# Fitting a helical minibinder to a DUF4440 protein

How does a pair of helices cover a sheet where greasy and polar side chains lie side by side? That is the problem posed by this site on a DUF4440 domain-containing protein. Burying hydrocarbon is generally favorable, but a polar group that loses its water needs a new partner.

Target sequence: MRSLPLFILSFFIIQHALAQDKDDQTIRKVLSDQTIAWNKGNIEDFMKGYWNNDSLMFIGKNGVTYGYQNTLMNYKKNYNNADAMGTLSFDLIKVQRLSPEYYFVVGKWHLKRSIGDVGGHYNLLFRKVNGTWVIVADHSS

Starting binder, 66 residues: MTQQEIEEDQFVLAIMEDFIDDLAASLDQADANGDDPQTDDLEFRREVLRAMQAHAQARRERLEAQ

Predicted complex (target, then binder):
Amino acid sequence: MRSLPLFILSFFIIQHALAQDKDDQTIRKVLSDQTIAWNKGNIEDFMKGYWNNDSLMFIGKNGVTYGYQNTLMNYKKNYNNADAMGTLSFDLIKVQRLSPEYYFVVGKWHLKRSIGDVGGHYNLLFRKVNGTWVIVADHSS
Amino acid sequence: MTQQEIEEDQFVLAIMEDFIDDLAASLDQADANGDDPQTDDLEFRREVLRAMQAHAQARRERLEAQ
């Protein structure tokens, strides 16, 4: 290819930056929507941030849970009432684009609960699956 | 890169490598358990491991060039 005119090259650079900003906003909205759903007591809506697939990975300190349904059942088991669920907040430390198809998020989670607060860190791998950003691996401590 | 950008990249790389180590350990555990290595779940774990390793390596090389 011959060299691109400078104004055409600048246009492609601007369009690339706008696409990255939109994806970053989408990732942050997925996580914000998860807190909203949790805080309404709706674990099934909270799960909508996750890849609905048997290959979903939830990597915890006691091993890995595989699959959307298993992950959903574990959340319902561990958070089986309003006092256990509490009020969720996230603190996003880093939202990092790795490629057009992957994002890596480092964050803190906190549950404010009358029975005692709990919290920790998570690392989330997002993948773009059929045009939609979803969590394909959740590495929580 | 600025000093802050270098420190953030180093932090992200360390977290990626921790994720990679735990994912690799899960594959080692599946092998030790005698799980069928050809299942879709284990194939996906290997795909994710390769992708994360490639991204971590690219980040490592960028940091070494600083």
């Amino acid at each position: 290819m011959r060299s691109l005119p400078l104004f055409i090259l600048s246009f492609f650079i601007i369009q690339h930056a706008l696409a990255q900003d939109k994806d970053d906003q989408t990732i942050r909205k997925v996580l914000s929507d998860q807190t909203i759903a949790w805080n309404k007591g709706n674990i099934e809506d909270f799960m909508k941030g996750y890849w609905n697939n048997d290959s979903l990975m939830f990597i915890g300190k006691n091993g890995v849970t595989y699959g959307y349904q298993n992950t959903l059942m574990n959340y319902k088991k561990n958070y089986n009432n309003a006092d256990a669920m509490g009020t969720l907040s996230f603190d996003l430390i880093k939202v990092q684009r790795l490629s057009p198809e992957y994002y890596f998020v480092v964050g803190k989670w906190h549950l404010k609960r009358s029975i005692g607060d709990v919290g920790g860190h998570y690392n989330l791998l997002f993948r773009k699956v059929n045009g939609t950003w979803v969590i394909v691996a959740d590495h929580s401590s | 890169m600025t000093q802050q950008e270098i420190e953030e990249d180093q932090f992200v790389l360390a977290i990626m490598e921790d994720f990679i180590d735990d994912l690799a350990a899960s594959l080692d555990q599946a092998d030790a358990n005698g799980d069928d290595p050809q299942t879709d779940d284990l194939e996906f774990r290997r795909e994710v491991l390769r992708a994360m390793q490639a991204h971590a390596q690219a980040r490592r090389e960028r940091l070494e060039a600083q």

Every structure and outcome here is a computed prediction, untested by experiment. Each round makes one or more swaps in the best design so far and is judged against it.

## Round 1: F11K

How would binding shift if the binder took on F11K? It would likely weaken. Phe11, on the binder's first helix, rests against target Val106, whereas the lysine variant cannot be placed reliably. A charged tip presumably suits this greasy spot less than a ring does. Phe11 stays.

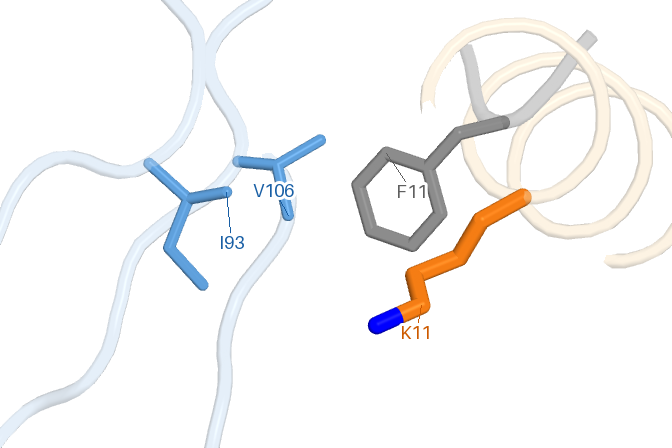
F11K beside target Ile93 and Val106, with the old side chain gray, the new one orange and target residues blue. Dashes in these pictures mark polar contacts in a single prediction; the text goes by what most predictions agree on, which may be fewer bonds.

## Round 2: R45A

Does R45A make the association less stable? No, it is predicted to become far more stable. On the second helix, binder Arg45 lies against target Met57 and Tyr66, hydrogen bonding to the tyrosine. Alanine touches both without that bond. Binder Leu23 now reaches target Ile59, and binder Asp41 trades its hydrogen bond to target Ser55 for contact with Ser55 and Tyr66. Shedding a bulky, charged side chain may let the helices settle better. R45A is carried forward.

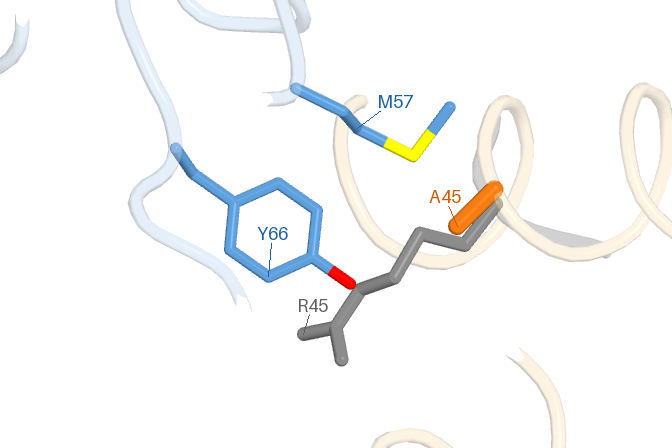
R45A with target Met57 and Tyr66.

## Round 3: M16R, L42H and E47R

Does the variant with M16R, L42H and E47R show enhanced affinity? No, predicted affinity is greatly diminished. Beforehand, binder Met16 touches target Leu98 and Phe104, binder Leu42 meets target Tyr66, and binder Glu47 forms a salt bridge with target Arg127. The variant has no dependable placement. Burying a charge or facing one arginine with another could be costly, but no swap can be singled out. All are dropped.

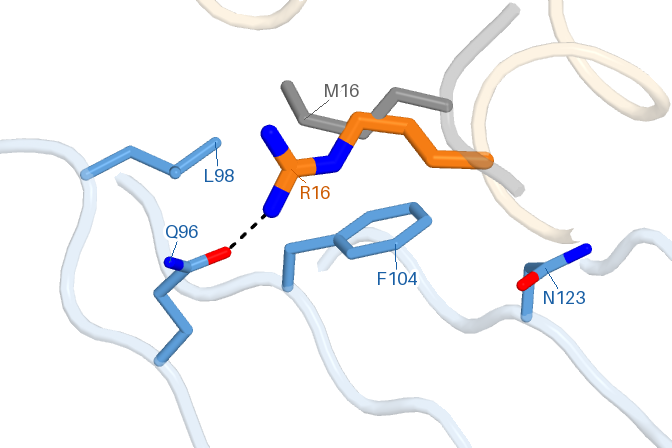
M16R among target Gln96, Leu98, Phe104 and Asn123.

## Round 4: D18T, F19L and F44H

What would happen to binding with D18T, F19L and F44H? It would likely weaken sharply. Binder Asp18 only grazes target His139, but the two rings are well surrounded: Phe19 by target Ile59, Phe104, Leu125, Ala137 and His139, and Phe44 by target Trp51, Ser55, Met57, Arg127 and Val136. The variant's position is uncertain, plausibly because two hydrophobic anchors change at once. None of the swaps is kept.

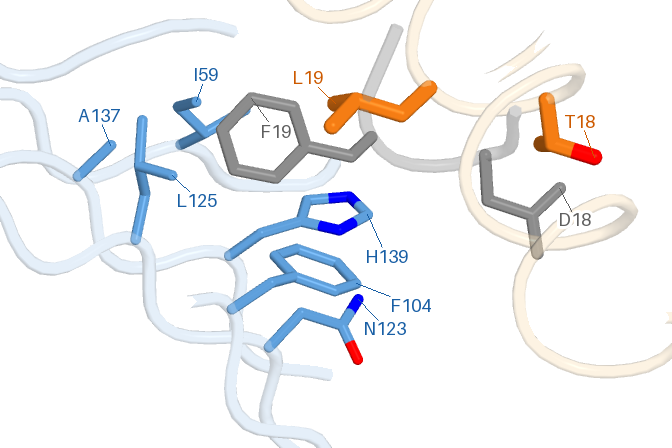
F19L and D18T, overlaid on the earlier design's pose, near target Ile59, Phe104, Leu125 and His139.

## Round 5: I15N

Does I15N destabilize the complex? No, the modelled association becomes more stable. Like isoleucine, binder Asn15 nestles against target Phe104, Val106 and Asn123, and it adds a backbone hydrogen bond to Asn123. A small amide may suit this boundary between greasy and polar surface. I15N joins the best design so far.

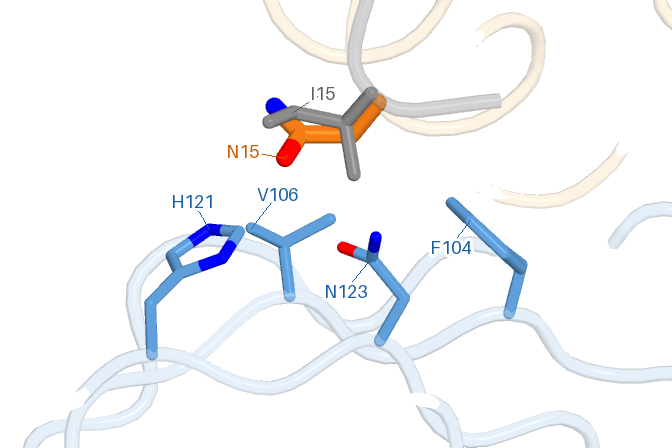
I15N among target Phe104, Val106, His121 and Asn123.

## Round 6: D40P

Does D40P enhance affinity? No, predicted affinity is comparable. Aspartate and proline alike merely brush target Ser55, so this binder position seems to contribute little. Asp40 remains.

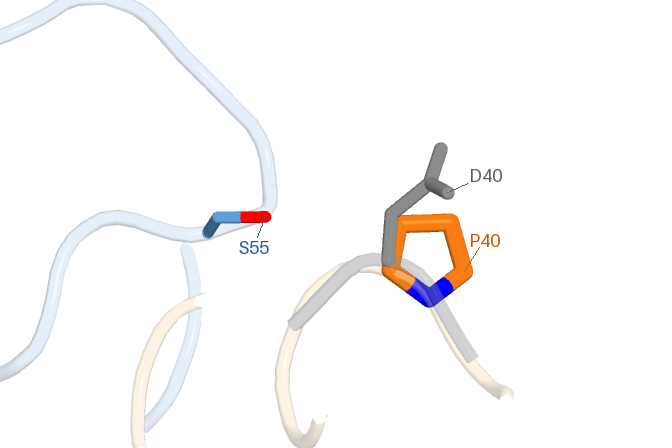
D40P next to target Ser55.

## Round 7: E8W, D18Y and D22L

How would binding respond to E8W, D18Y and D22L? It would likely weaken. Binder Trp8 leans on target Ile93 and Lys94 but gives up glutamate's salt bridge to that lysine. Binder Tyr18 and Leu22 both touch target His139, without the hydrogen bond that Asp22 supplied. Binder Asn15 also parts from target Asn123, and binder Phe19 from His139. The added hydrophobic surface apparently fails to repay these losses, and the swaps are discarded.

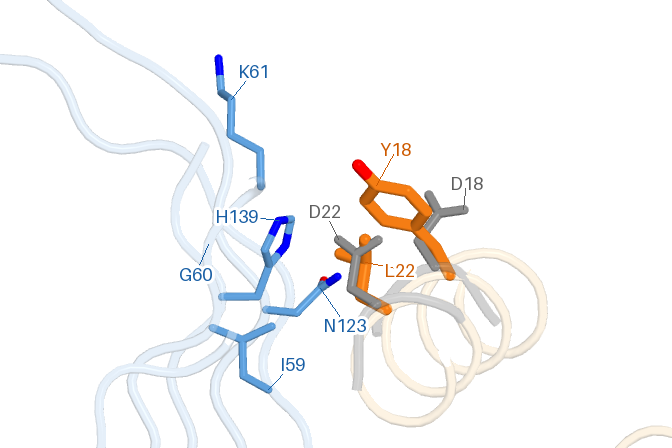
D22L and D18Y near target Ile59, Lys61, Asn123 and His139.

## Round 8: R59M

Does R59M make the association less stable? No, computed stability is about the same. Either side chain lies against target Gln96, suggesting that this contact needs no charge. Binder His55 gains a hydrogen bond to the backbone of target Leu98, with no evident benefit. Arg59 stays.

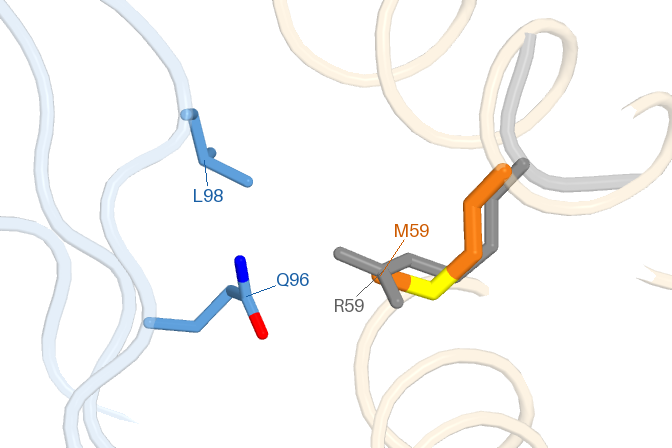
R59M with target Gln96 and Leu98.

## Round 9: F44P

Does the F44P variant have higher affinity than the best design so far? No, its expected affinity is lower. Proline keeps contact with target Trp51 and Ser55 but loses Met57, Arg127 and Val136. Contacts also shift along the first helix, where binder Asn15 loses its hydrogen bond. Proline's short reach and its tendency to disturb helices could both matter. The binder retains Phe44.

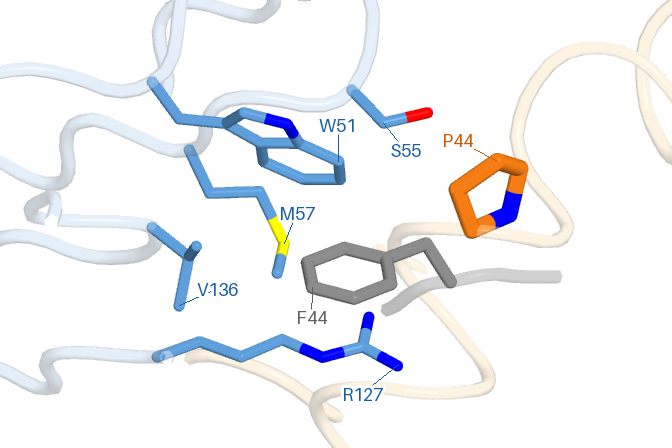
F44P facing target Trp51, Ser55, Met57, Arg127 and Val136.

## Round 10: N15H

How would binding shift with N15H? It would probably not shift. Histidine touches the same target residues, Phe104, Val106 and Asn123, and also hydrogen bonds to Asn123. This supports the idea that the polar link matters more than which residue provides it. The binder keeps Asn15.

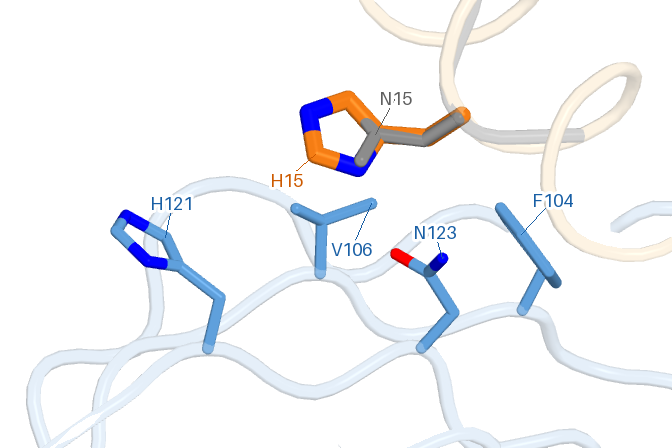
N15H among target Phe104, Val106, His121 and Asn123.

## Round 11: D9Q, E43K and H55M

Do D9Q, E43K and H55M loosen the association? No, it is predicted to become more stable. Binder Asp9 has no lasting partner, whereas Gln9 hydrogen bonds to target Gln96. Binder Met55 keeps histidine's contact with target Leu98 and extends to Tyr102, a natural setting for a flexible, nonpolar chain. Binder residue 43 makes no steady contact in either form, and binder Val48 loses touch with target Leu125. The new contacts may explain the gain, though the credit cannot be divided. All three swaps are carried forward.

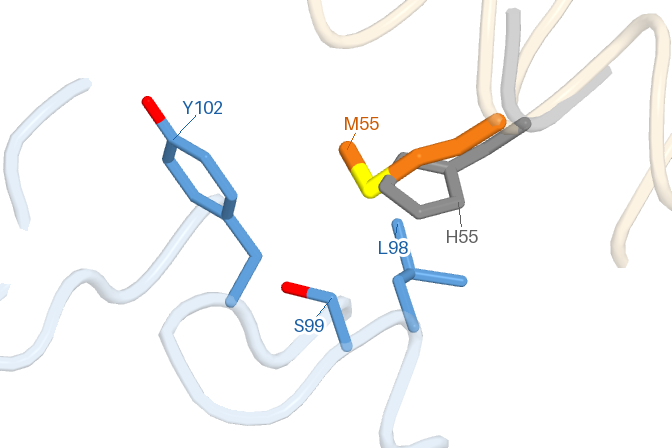
H55M beside target Leu98, Ser99 and Tyr102.

## Round 12: N15F, A45M and R59T

Is affinity enhanced by N15F, A45M and R59T? No, it is predicted to fall steeply. Binder Phe15 adds contact with target His121 but lacks the hydrogen bond to Asn123. Binder Ala45, at this stage touching only target Tyr66, becomes a methionine that also reaches Met57 and Val64. Binder Thr59 loses arginine's contact with target Gln96. The lost bond and renewed bulk at position 45 are plausible causes, though neither is isolated here. The swaps are set aside.

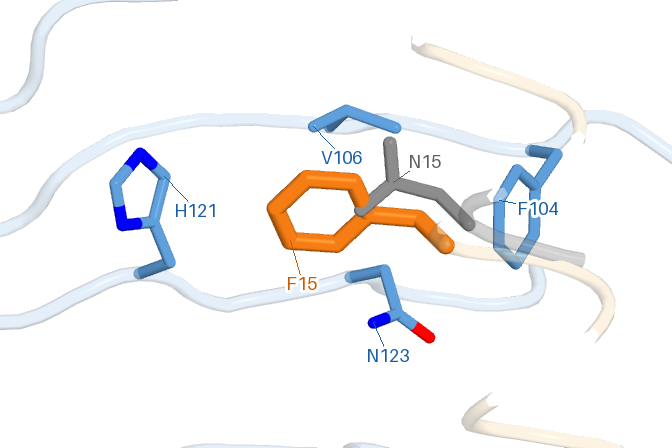
N15F among target Phe104, Val106, His121 and Asn123.

## Round 13: F11Y

What would F11Y do to binding? It would probably leave it about the same. Tyrosine preserves the ring's contacts with target Ile93 and Val106 and adds a hydrogen bond to His121. That bond may only repay the cost of taking a hydroxyl out of water. Binder Phe11 stays.

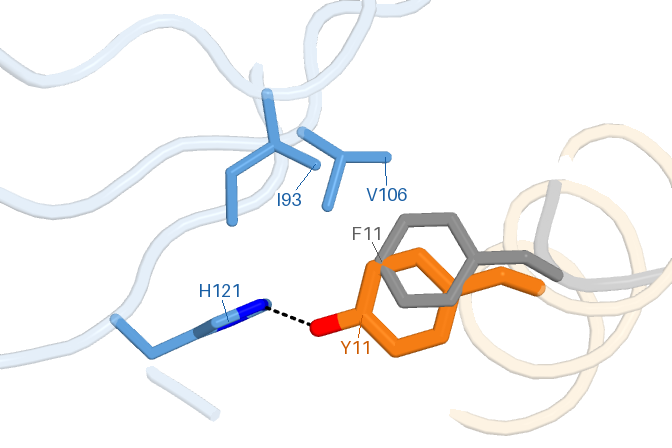
F11Y with target Ile93, Val106 and His121.

## Round 14: F44M

Does F44M make the complex less stable? No, modelled stability is about the same. Methionine holds on to target Trp51 and Ser55, loses Met57 and Val136, and picks up Arg127. Unlike proline, it is long and comfortable in a helix, which may be why it can stand in for the ring. Binder Phe44 remains.

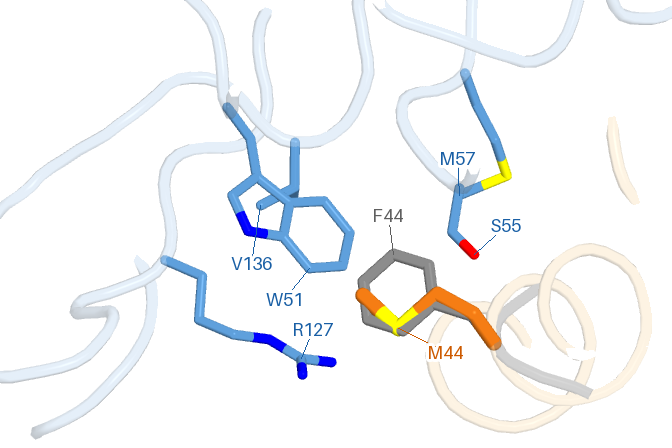
F44M facing target Trp51, Ser55, Met57, Arg127 and Val136.

## Round 15: N15S, F19I and D22L

Does the variant with N15S, F19I and D22L show enhanced affinity? No, computed affinity is diminished. Binder Ser15 touches only target Phe104, with no bond to Asn123. Binder Ile19 gains target Asn123 but loses Ile59, Leu125 and Ala137. Binder Leu22 reaches target Ile59 yet cannot hydrogen bond to His139. Thinner packing and missing polar links may both contribute. None of these swaps is kept.

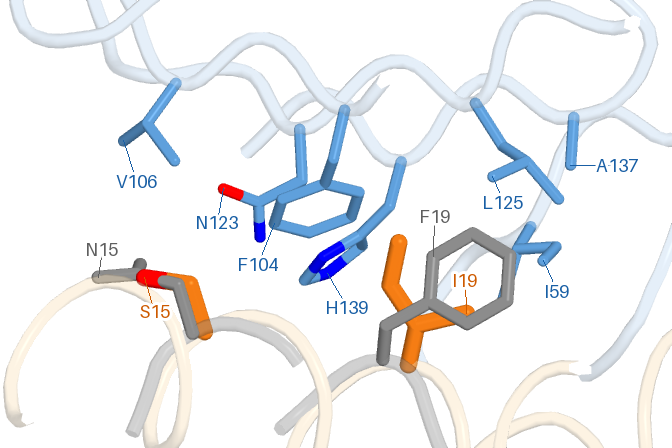
F19I and N15S near target Ile59, Phe104, Asn123, Leu125 and His139.

## Round 16: Q9N, V12Q and M55V

How would binding change with Q9N, V12Q and M55V? It would likely weaken. The binder's shorter Asn9 loses the hydrogen bond to target Gln96, which bonds instead to binder Gln12 and Arg59. Binder Val55 scarcely reaches target Leu98 and misses Tyr102, and the salt bridge from binder Glu8 to target Lys94 disappears. The replacement bonds seem not to offset these losses, so the swaps are dropped.

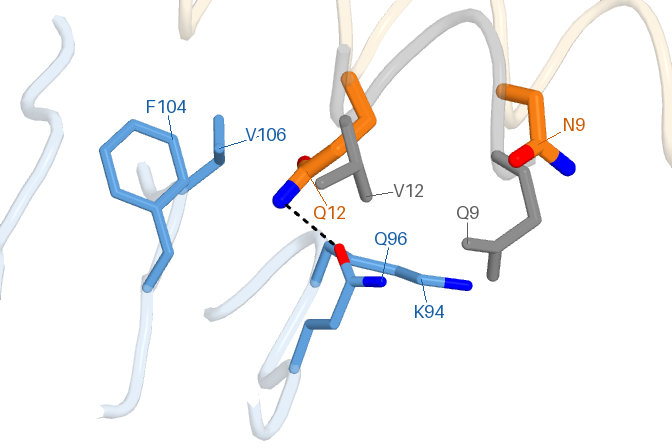
V12Q and Q9N with target Lys94, Gln96, Phe104 and Val106.

## What this target wants

The best design overall comes from round 11. It carries D9Q, I15N, E43K, R45A and H55M, has a confidently modelled interface, and is predicted to bind far better than the start.

Final sequence: MTQQEIEEQQFVLANMEDFIDDLAASLDQADANGDDPQTDDLKFAREVLRAMQAMAQARRERLEAQ

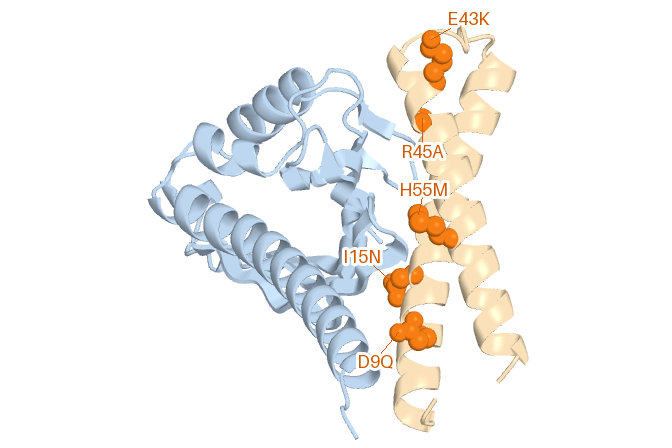
The whole final complex, with the target pale blue, the binder pale orange and side chains that differ from the start as orange spheres.

The predictions favor a broad hydrophobic center. On the binder, that means an aromatic ring at 11 against target Val106, Phe19 among target Ile59, Phe104 and Leu125, and phenylalanine or methionine at 44 beside target Trp51. Binder methionines at 16, 52 and 55 cover the patch around target Leu98, Tyr102 and Phe104. At binder position 45, facing target Tyr66, small alanine fares best.

Around that center, they favor matched polar partners, most clearly asparagine or histidine at binder position 15 for target Asn123. The best design also pairs binder Glu8, Gln9, Asp22 and Glu47 with target Lys94, Gln96, His139 and Arg127, respectively, although these positions change only in combined swaps.

They disfavor lysine at binder position 11, proline at 44 and arginine at 45. Less certainly, they argue against shrinking residue 19 or 55, putting a charge at 16, or trading polar pairs for greasy bulk.